Student: The target is the preprotein translocase subunit SecB from Acidaminococcus: MDFQEKQLSSLQMQHLHVKDIKFSATGKEPVRPTKMNVAFHVDKNVQSDSKMAVELSCDIDIPEIAQMQVKLAADFETDGNVPVESMLKNAIAIMFPFLRSQVTLVTSQPNFRPIILPIININNLVK

The starting binder is a nanobody: QVQLVESGGGLVQTGGSLRLSCAASGRTSSTIRFGWFRQAPGKEREFVSSIRALFGDTFYANSVKGRFTISRDNAKNTVYLQMNSLKAEDTAVYYCAAGEGLIAFRSDPSGYDYWGQGTQVTVSS

A model of the two together, with the target as the first chain:
Amino acid sequence: MDFQEKQLSSLQMQHLHVKDIKFSATGKEPVRPTKMNVAFHVDKNVQSDSKMAVELSCDIDIPEIAQMQVKLAADFETDGNVPVESMLKNAIAIMFPFLRSQVTLVTSQPNFRPIILPIININNLVK
Amino acid sequence: QVQLVESGGGLVQTGGSLRLSCAASGRTSSTIRFGWFRQAPGKEREFVSSIRALFGDTFYANSVKGRFTISRDNAKNTVYLQMNSLKAEDTAVYYCAAGEGLIAFRSDPSGYDYWGQGTQVTVSS
């Protein structure tokens, strides 16, 4: 029997980079327990059926203590068998570990507890 | 839940200006973005502009870039759309929208959970 490996659509990421990092702190010492508000944003620019640009960012607000934002950007391409826009959830899943790493890096500051972003179900993030 | 009320629409001549306001009330602490959308008769609702709640990052549709400015007054919990150099094709009902939680898109209506009732903008020659 000839086992022909099925051609699976694959999503290729290119040019992953940090687009922007913002960090602002008041210098006040945290009061325990410390409240933290986290929000994620995903933006896309579909350039063709096989190419899109994706921006994944995280805004973090710790009232009276600090505010921060990390933006990542990357280009995504398929082989054209599957519309690239339909692969958005996969693109976010590929980018998210890098966003988590950058948030931890930015929050690893003197007199500040590093933040490790929680595990997120990407299917719930994107409709 | 969030209530949004738009105001400032009206009739204006080509080349003129209008400033739209969107007063937000209710539980706005979870709001992560505000947006303006518009819908002309017989057309789909289209993205105009958005602003992020925390750092105020702005984004504009190409058709309005350079002519429209979105801004927010946090103290008044109000979002504005300054519309300059108005054209006939800007005639539409303009909707304010707010998104909360972990939502993917600023330029897609599905990224917004609350909507105002709309305000009519008419640009005549």
């Amino acid at each position: 029997m000839d086992f022909q490996e099925k051609q699976l659509s694959s999503l290729q990421m290119q040019h992953l980079h940090v687009k922007d990092i913002k960090f602002s702190a008041t210098g006040k010492e945290p009061v325990r327990p410390t409240k933290m508000n986290v929000a994620f944003h995903v933006d896309k620019n579909v350039q063709s059926d096989s190419k899109m640009a994706v921006e994944l960012s995280c805004d973090i607000d710790i009232p009276e203590i600090a505010q921060m934002q990390v933006k990542l950007a990357a280009d995504f391409e398929t082989d054209g068998n599957v519309p690239v826009e339909s692969m958005l959830k996969n693109a976010i899943a590929i980018m998210f570990p890098f966003l988590r790493s950058q948030v931890t890096l930015v929050t690893s500051q003197p007199n500040f507890r590093p933040i490790i972003l929680p595990i997120i179900n990407i299917n719930n993030l994107v409709k | 839940q969030v209530q949004l009320v738009e105001s400032g629409g009206g009739l204006v001549q080509t080349g003129g200006s209008l400033r739209l306001s969107c007063a937000a009330s209710g539980r706005t602490s979870s709001t992560i973005r505000f947006g303006w959308f518009r819908q002309a008769p017989g057309k789909e609702r289209e993205f105009v502009s958005s602003i992020r709640a925390l750092f105020g990052d702005t984004f504009y549709a190409n058709s309005v870039k350079g002519r429209f400015t979105i801004s927010r007054d946090n103290a008044k919990n109000t979002v504005y759309l300054q519309m300059n150099s108005l054209k006939a094709e800007d005639t539409a009902v303009y909707y304010c929208a707010a998104g909360e939680g972990l939502i993917a898109f600023r330029s897609d209506p599905s990224g917004y959970d609350y909507w105002g009732q709309g305000t009519q903008v008419t640009v005549s020659s």

Where do they meet?

Tutor: Along the target's strand from N37 to K44, neighboring strands bearing D59 and Q69, and a hydrophobic patch including L88 and V126. The binder's CDR2 faces mostly polar residues, while CDR3 reaches the patch. Numbering is sequential along each chain, not by antibody convention. All structures and effects here are computed, and none has been confirmed by experiment.

Student: What happens with R33K, R52K and F105V together?

Tutor: In the binder, R33 of CDR1 grazes target F40 and H41. R52 of CDR2 rests on target H41, hydrogen-bonds to S57 and forms a salt bridge with D59. F105 of CDR3 lies against target V42, L88 and V126.

The predicted effect is positive, making this the best design so far. K33 settles against target H41, K52 preserves the arginine's interactions, and V105 meets V42, K44 and L88. Binder R106 gains a backbone hydrogen bond with target V42. The smaller residues may let CDR3 sit closer to the strand, but none can be credited alone.

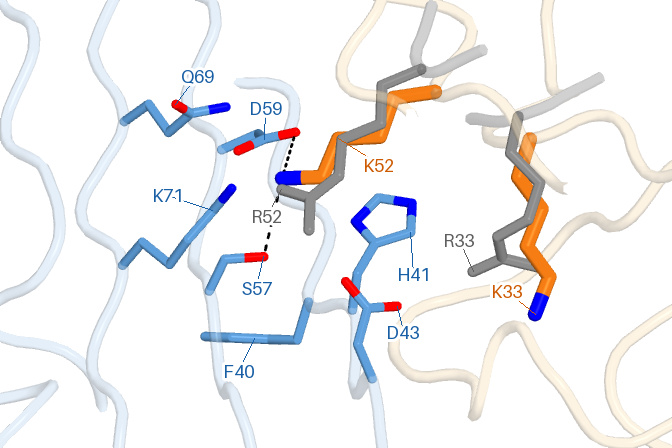
R52K and R33K near target H41, S57 and D59, with old side chains gray, new ones orange and target residues blue. These views use one predicted model apiece and draw its polar contacts as dashes; only those that persist from model to model count as bonds in the text.

Student: And G111S on top of that?

Tutor: Binder G111, in CDR3, only brushes target K127. Serine is predicted to boost binding and is carried forward. Its contact is just as faint, so the interface offers no explanation. Serine is less flexible than glycine and may steady the loop.

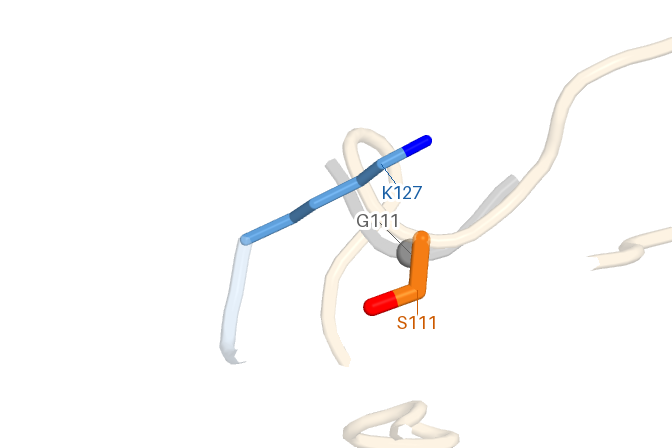
G111S beside target K127.

Student: What about L102I, D108Q and S110Y?

Tutor: All lie in CDR3. Binder L102 contacts target V38, F40 and L125 and pairs its backbone with F40. D108 skims target K127, and S110 hydrogen-bonds to that lysine's backbone.

The predicted effect is neutral, so these are not kept. I102 retains only F40, Q108 hardly reaches the target, and Y110 adds packing against K127. Gains and losses may cancel, and the backbone bonds survive.

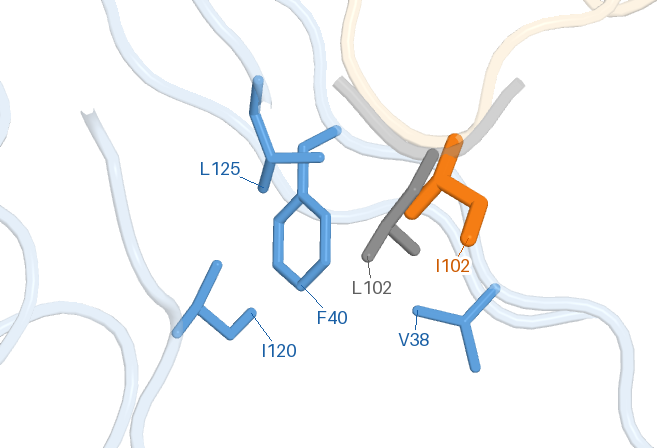
L102I among target V38, F40, I120 and L125.

Student: Suppose we combine I103F and V105F.

Tutor: Binder I103 sits against target F40, L125 and V126, and V105 against V42 and L88. The pair is predicted to diminish binding sharply. Both rings reach target I92, but binder I32 and K33 lose their contacts with target H41. Perhaps the combined bulk shifts the binder, though this variant cannot show which ring is responsible.

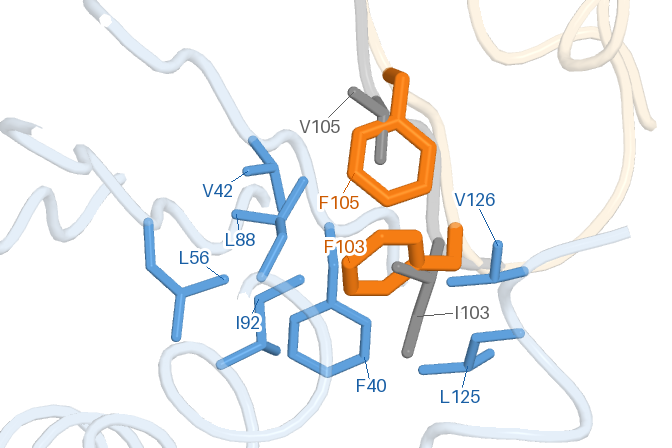
I103F and V105F near target F40, V42, L88 and I92.

Student: What does A104L do alone?

Tutor: Binder A104 makes backbone hydrogen bonds with target F40 and V42, as neighboring strands do in a sheet. Here the predicted effect is negative. Leucine keeps those bonds without adding packing of its own, while binder I32 loses its backbone bond to target H41 and binder F59 leaves target D43. In this setting, the larger side chain seems to disturb its neighbors.

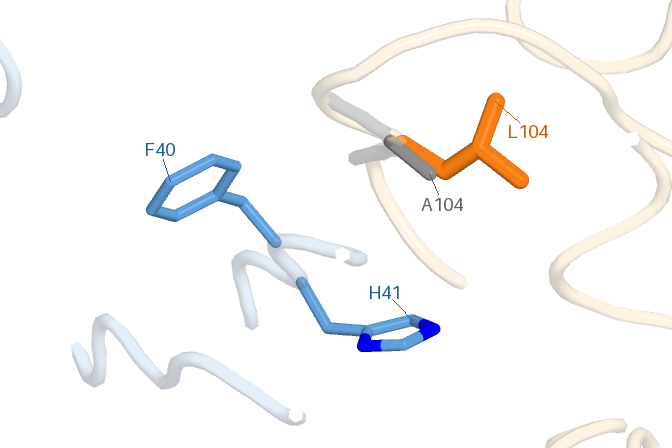
A104L alongside target F40 and H41.

Student: How does D57L fare?

Tutor: Binder D57, in CDR2, hydrogen-bonds to target Q69 and forms a salt bridge with K71. The predicted effect is strongly negative, and no reliable bound arrangement emerges, so there are no new contacts to read. Leucine can make neither interaction and probably suits these polar surroundings poorly.

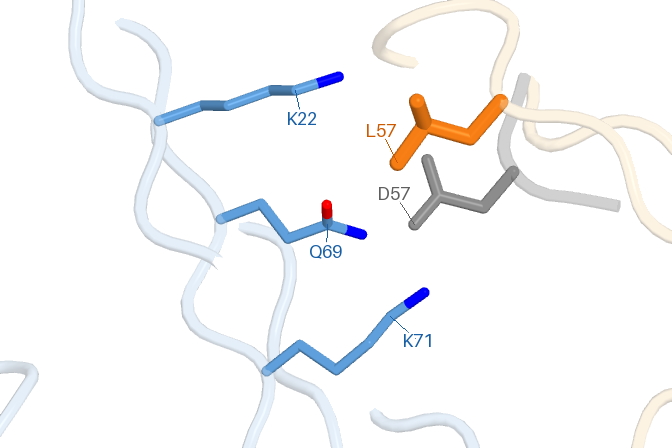
D57L with target K22, Q69 and K71.

Student: And V105M?

Tutor: It replaces the binder valine resting on target V42 and L88, and is predicted to diminish binding greatly. Methionine keeps both contacts and adds target K44, yet binder I32 and K33 again come away from target H41. I infer that a longer side chain here pushes the binder out of position.

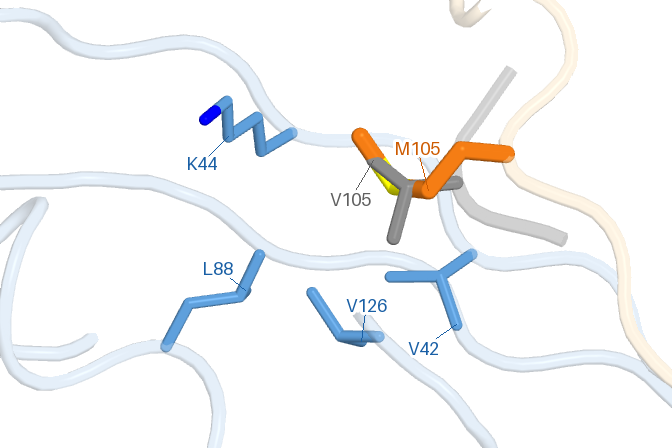
V105M near target V42, K44, L88 and V126.

Student: What of A104G, V105T and R106K together?

Tutor: Binder A104 pairs with the target strand, and V105 touches target V42 and L88. R106 lies on target H41, bonds to the backbone of V42 and forms a salt bridge with D43.

This combination is predicted to diminish binding. G104 keeps its backbone bonds, but T105 loses target L88, and K106 keeps the salt bridge while losing the V42 bond. A floppier loop, a more polar residue at the patch or weaker strand pairing could each contribute.

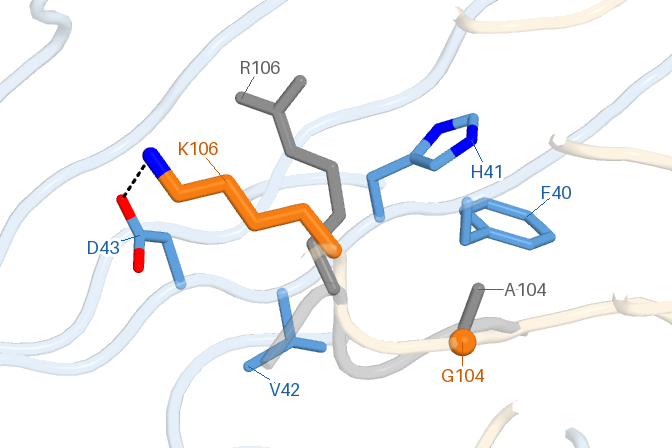
A104G and R106K along target F40, H41, V42 and D43.

Student: What happens with F55H?

Tutor: Binder F55, in CDR2, spreads across target K22, D59, Q67, M68 and Q69. For histidine, the predicted effect is negative. It gains a hydrogen bond to the backbone of target M68 but loses packing against K22, M68 and Q69, and binder D57 loses its bond to Q69. The new bond apparently cannot replace broad coverage by a nonpolar ring.

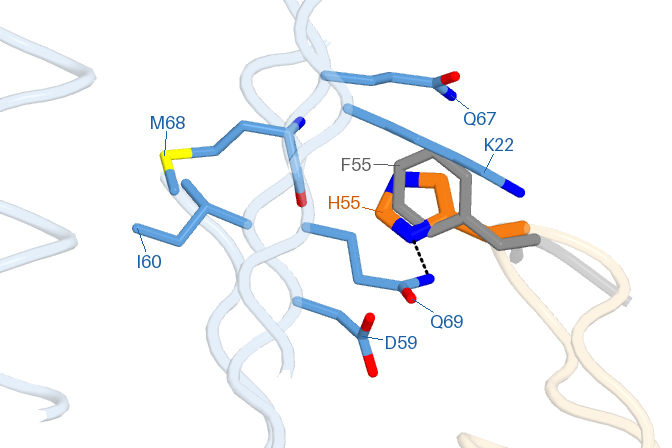
F55H near target D59, Q67, M68 and Q69.

Student: And F55W, at the same position?

Tutor: Starting from that same phenylalanine, tryptophan is also predicted to diminish binding. It covers target K22, Q67, M68 and Q69 but misses D59. So small a contact change explains little, though phenylalanine may simply fit this surface better than either alternative.

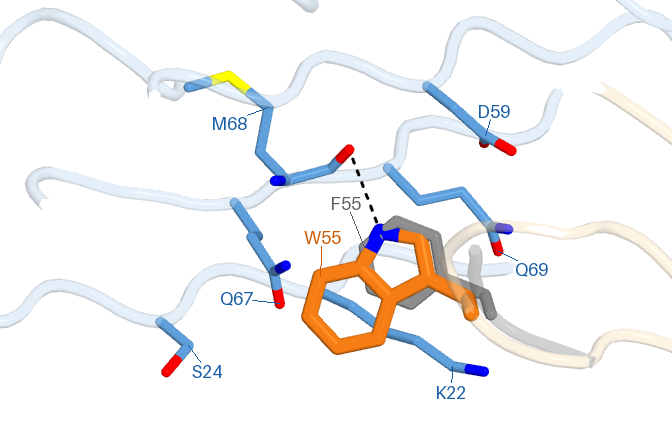
F55W near target K22, Q67, M68 and Q69.

Student: What if I103F is paired with A104L?

Tutor: Binder I103 still contacts target F40, L125 and V126, and A104 still pairs with F40 and V42. Together the substitutions are predicted to boost binding, giving a new best design so far.

F103 keeps the isoleucine's partners and extends to target V42, L56, I92 and F96. L104 retains the backbone bonds and now leans on target H41. In CDR1, binder S30 gains hydrogen bonds to target N37 and D61, while I32 loses contact. Since A104L alone is unfavorable, the ring filling the hydrophobic pocket is the likely driver, although it may need the leucine. The earlier variant with F103 also carried F105, which may have masked the benefit.

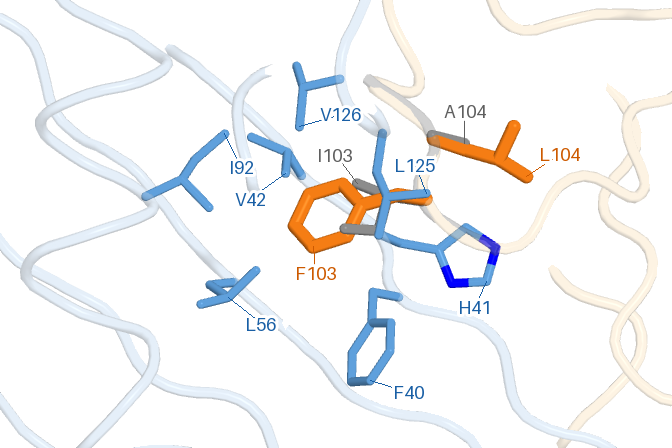
I103F and A104L with target F40, H41, V42, L56 and I92.

Student: How about S107Q?

Tutor: Binder S107, in CDR3, makes only glancing contact with target K44. The predicted effect is large and negative. Glutamine hydrogen-bonds to the backbone of K44, but binder S30 and N62 lose their bonds to target N37 and N45, and binder R106 slips off H41. Accommodating the longer side chain may cost more than its bond returns.

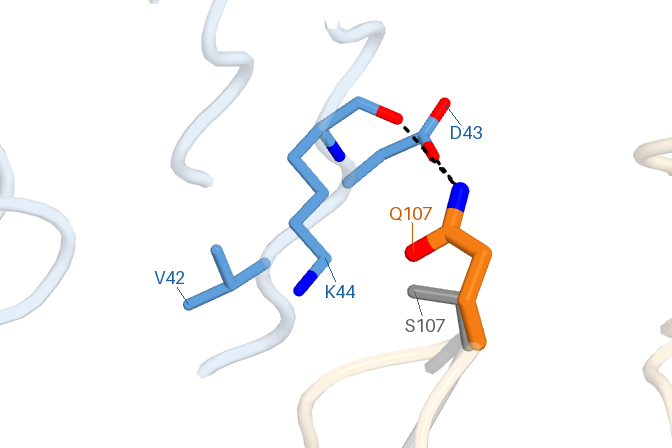
S107Q beside target V42, D43 and K44.

Student: And F59Y, which adds just a hydroxyl?

Tutor: Binder F59, in CDR2, rests against target D43. Tyrosine is predicted to diminish binding substantially. It keeps that contact and hydrogen-bonds to target K71, but binder S30, T31 and N62 lose contacts with target N37, A39 and N45, respectively. The hydroxyl may pull the binder into a less favorable position, though the contacts hardly explain so large a loss.

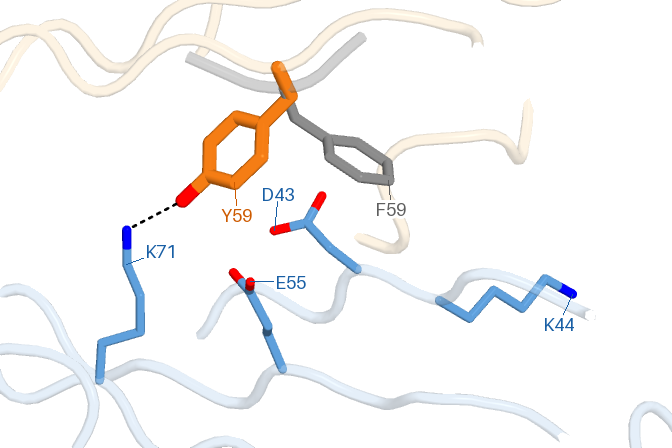
F59Y near target D43, K44, E55 and K71.

Student: What comes of L54F, F55L and L104Y?

Tutor: Binder L54, in CDR2, touches target D59 and Q67, and F55 covers K22, Q67, M68 and Q69. L104 pairs with target F40 and V42 and leans on H41.

The predicted effect is markedly negative. F54 moves to target N37 and D61, L55 reaches only D59 and Q67, and Y104 loses H41 and the backbone bond with F40. Both loops seem to fit less well, but the blame cannot be divided.

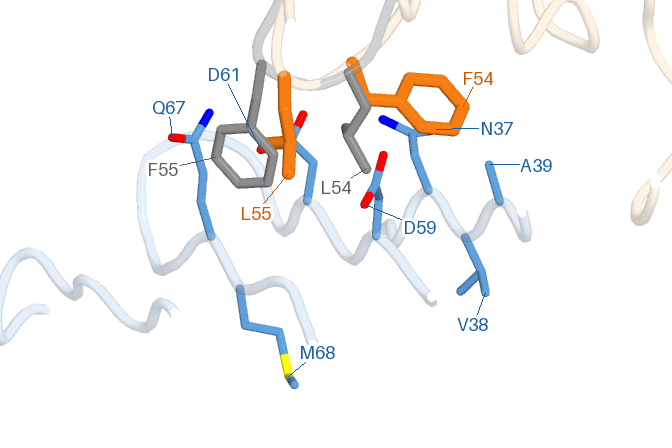
L54F and L55's parent position shown as L54F and F55L near target N37, D59, D61 and Q67, with the old binder laid onto the new pose.

Student: What about V105F by itself?

Tutor: Binder V105 remains against target V42 and L88. Restoring the original phenylalanine is predicted to diminish binding severely, and the binder has no dependable placement. Together with the methionine result, this suggests that the remodelled CDR3 needs a compact side chain here, even though the starting design accommodates the ring.

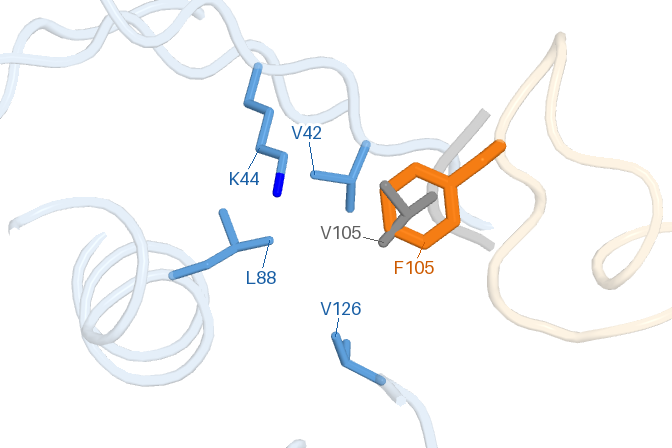
V105F with target V42, K44, L88 and V126.

Student: And L54A?

Tutor: This trims the binder leucine lying on target D59 and Q67. A large negative effect is predicted. Alanine scarcely reaches Q67, and binder F55 shifts toward target D59 and D61, leaving K22. Leucine may both cover this surface and help position the neighboring ring.

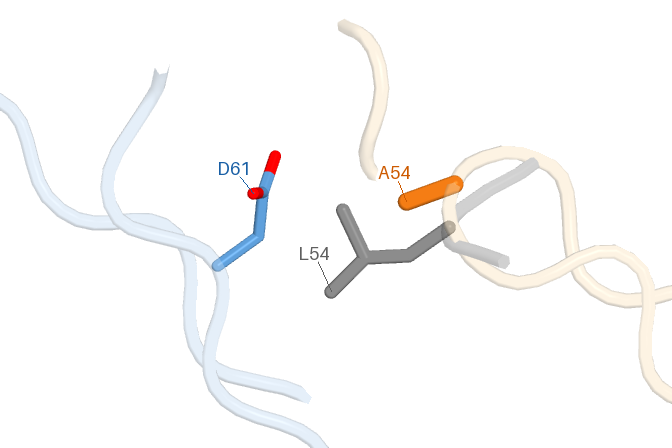
L54A near target D61, with the old binder laid onto the new pose.

Student: How does L54V compare?

Tutor: It replaces the same leucine, and the predicted effect is again strongly negative. Valine still touches target D59 and Q67, but binder S30 loses its bonds to target N37 and D61. Being hydrophobic is apparently not enough, and leucine's reach and shape probably matter.

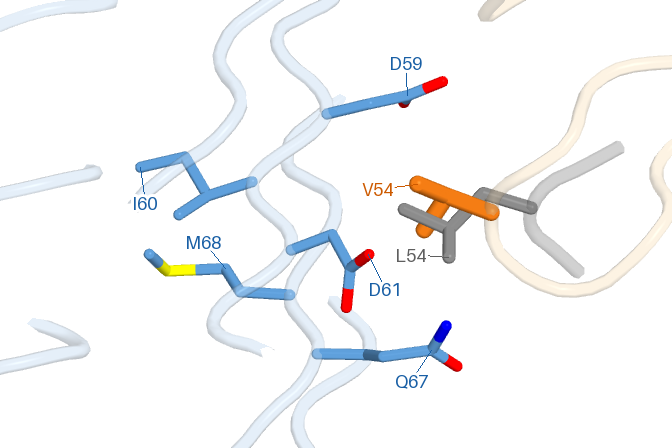
L54V near target D59, D61 and Q67.

Student: What does K33A do?

Tutor: Binder K33 lies against target H41. Alanine is predicted to boost binding and is kept. It hardly touches H41, but binder I32 returns to target A39, L54 gains N37 and F55 gains D59. Removing the long, charged side chain may let the loops settle. Binder S30 loses its hydrogen bonds here too, so their loss alone is unlikely to explain the earlier setbacks.

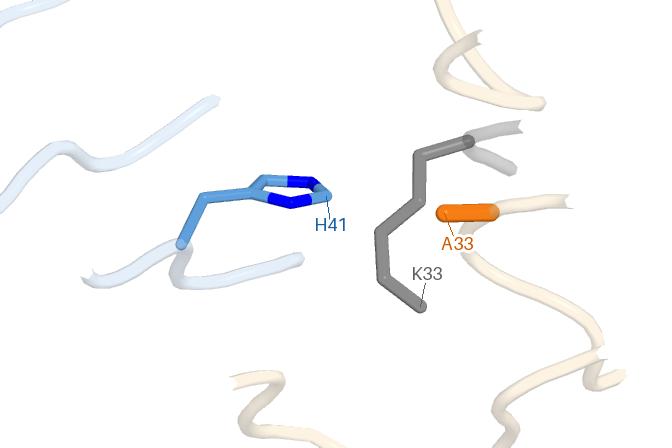
K33A beside target H41.

Student: Which design comes out best overall?

Tutor: That one, carrying K33A, R52K, I103F, A104L, F105V and G111S, with lysine itself having replaced the original R33. It has a confidently modelled interface and is predicted to bind far better than the start: QVQLVESGGGLVQTGGSLRLSCAASGRTSSTIAFGWFRQAPGKEREFVSSIKALFGDTFYANSVKGRFTISRDNAKNTVYLQMNSLKAEDTAVYYCAAGEGLFLVRSDPSSYDYWGQGTQVTVSS

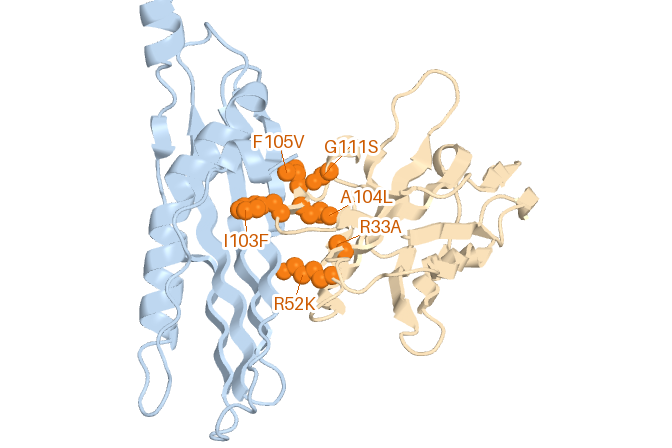
The whole final complex, with the target pale blue, the binder pale orange and side chains that differ from the start as orange spheres.

Student: So what does this target want from a binder?

Tutor: The predictions favor a CDR3 whose backbone, at positions 102, 104 and 106, pairs with target F40 and V42. Around that pairing, they favor phenylalanine at binder 103 in the hydrophobic pocket, accompanied by leucine at 104, and compact valine at 105 against target V42 and L88. Binder R106 supplies a positive charge for target D43, and serine is preferred to glycine at 111, near target K127.

In CDR2, they favor a positive residue at 52 facing target D59, leucine at 54, phenylalanine at 55 and 59, and polar aspartate at 57 near target Q69. In CDR1, position 33 does best small.

They disfavor bulk at binder 105, shorter side chains at 54, histidine or tryptophan at 55, and leucine at 57. Glutamine at 107 and tyrosine at 59 are also to be avoided: each adds a hydrogen bond, yet is predicted to weaken binding overall.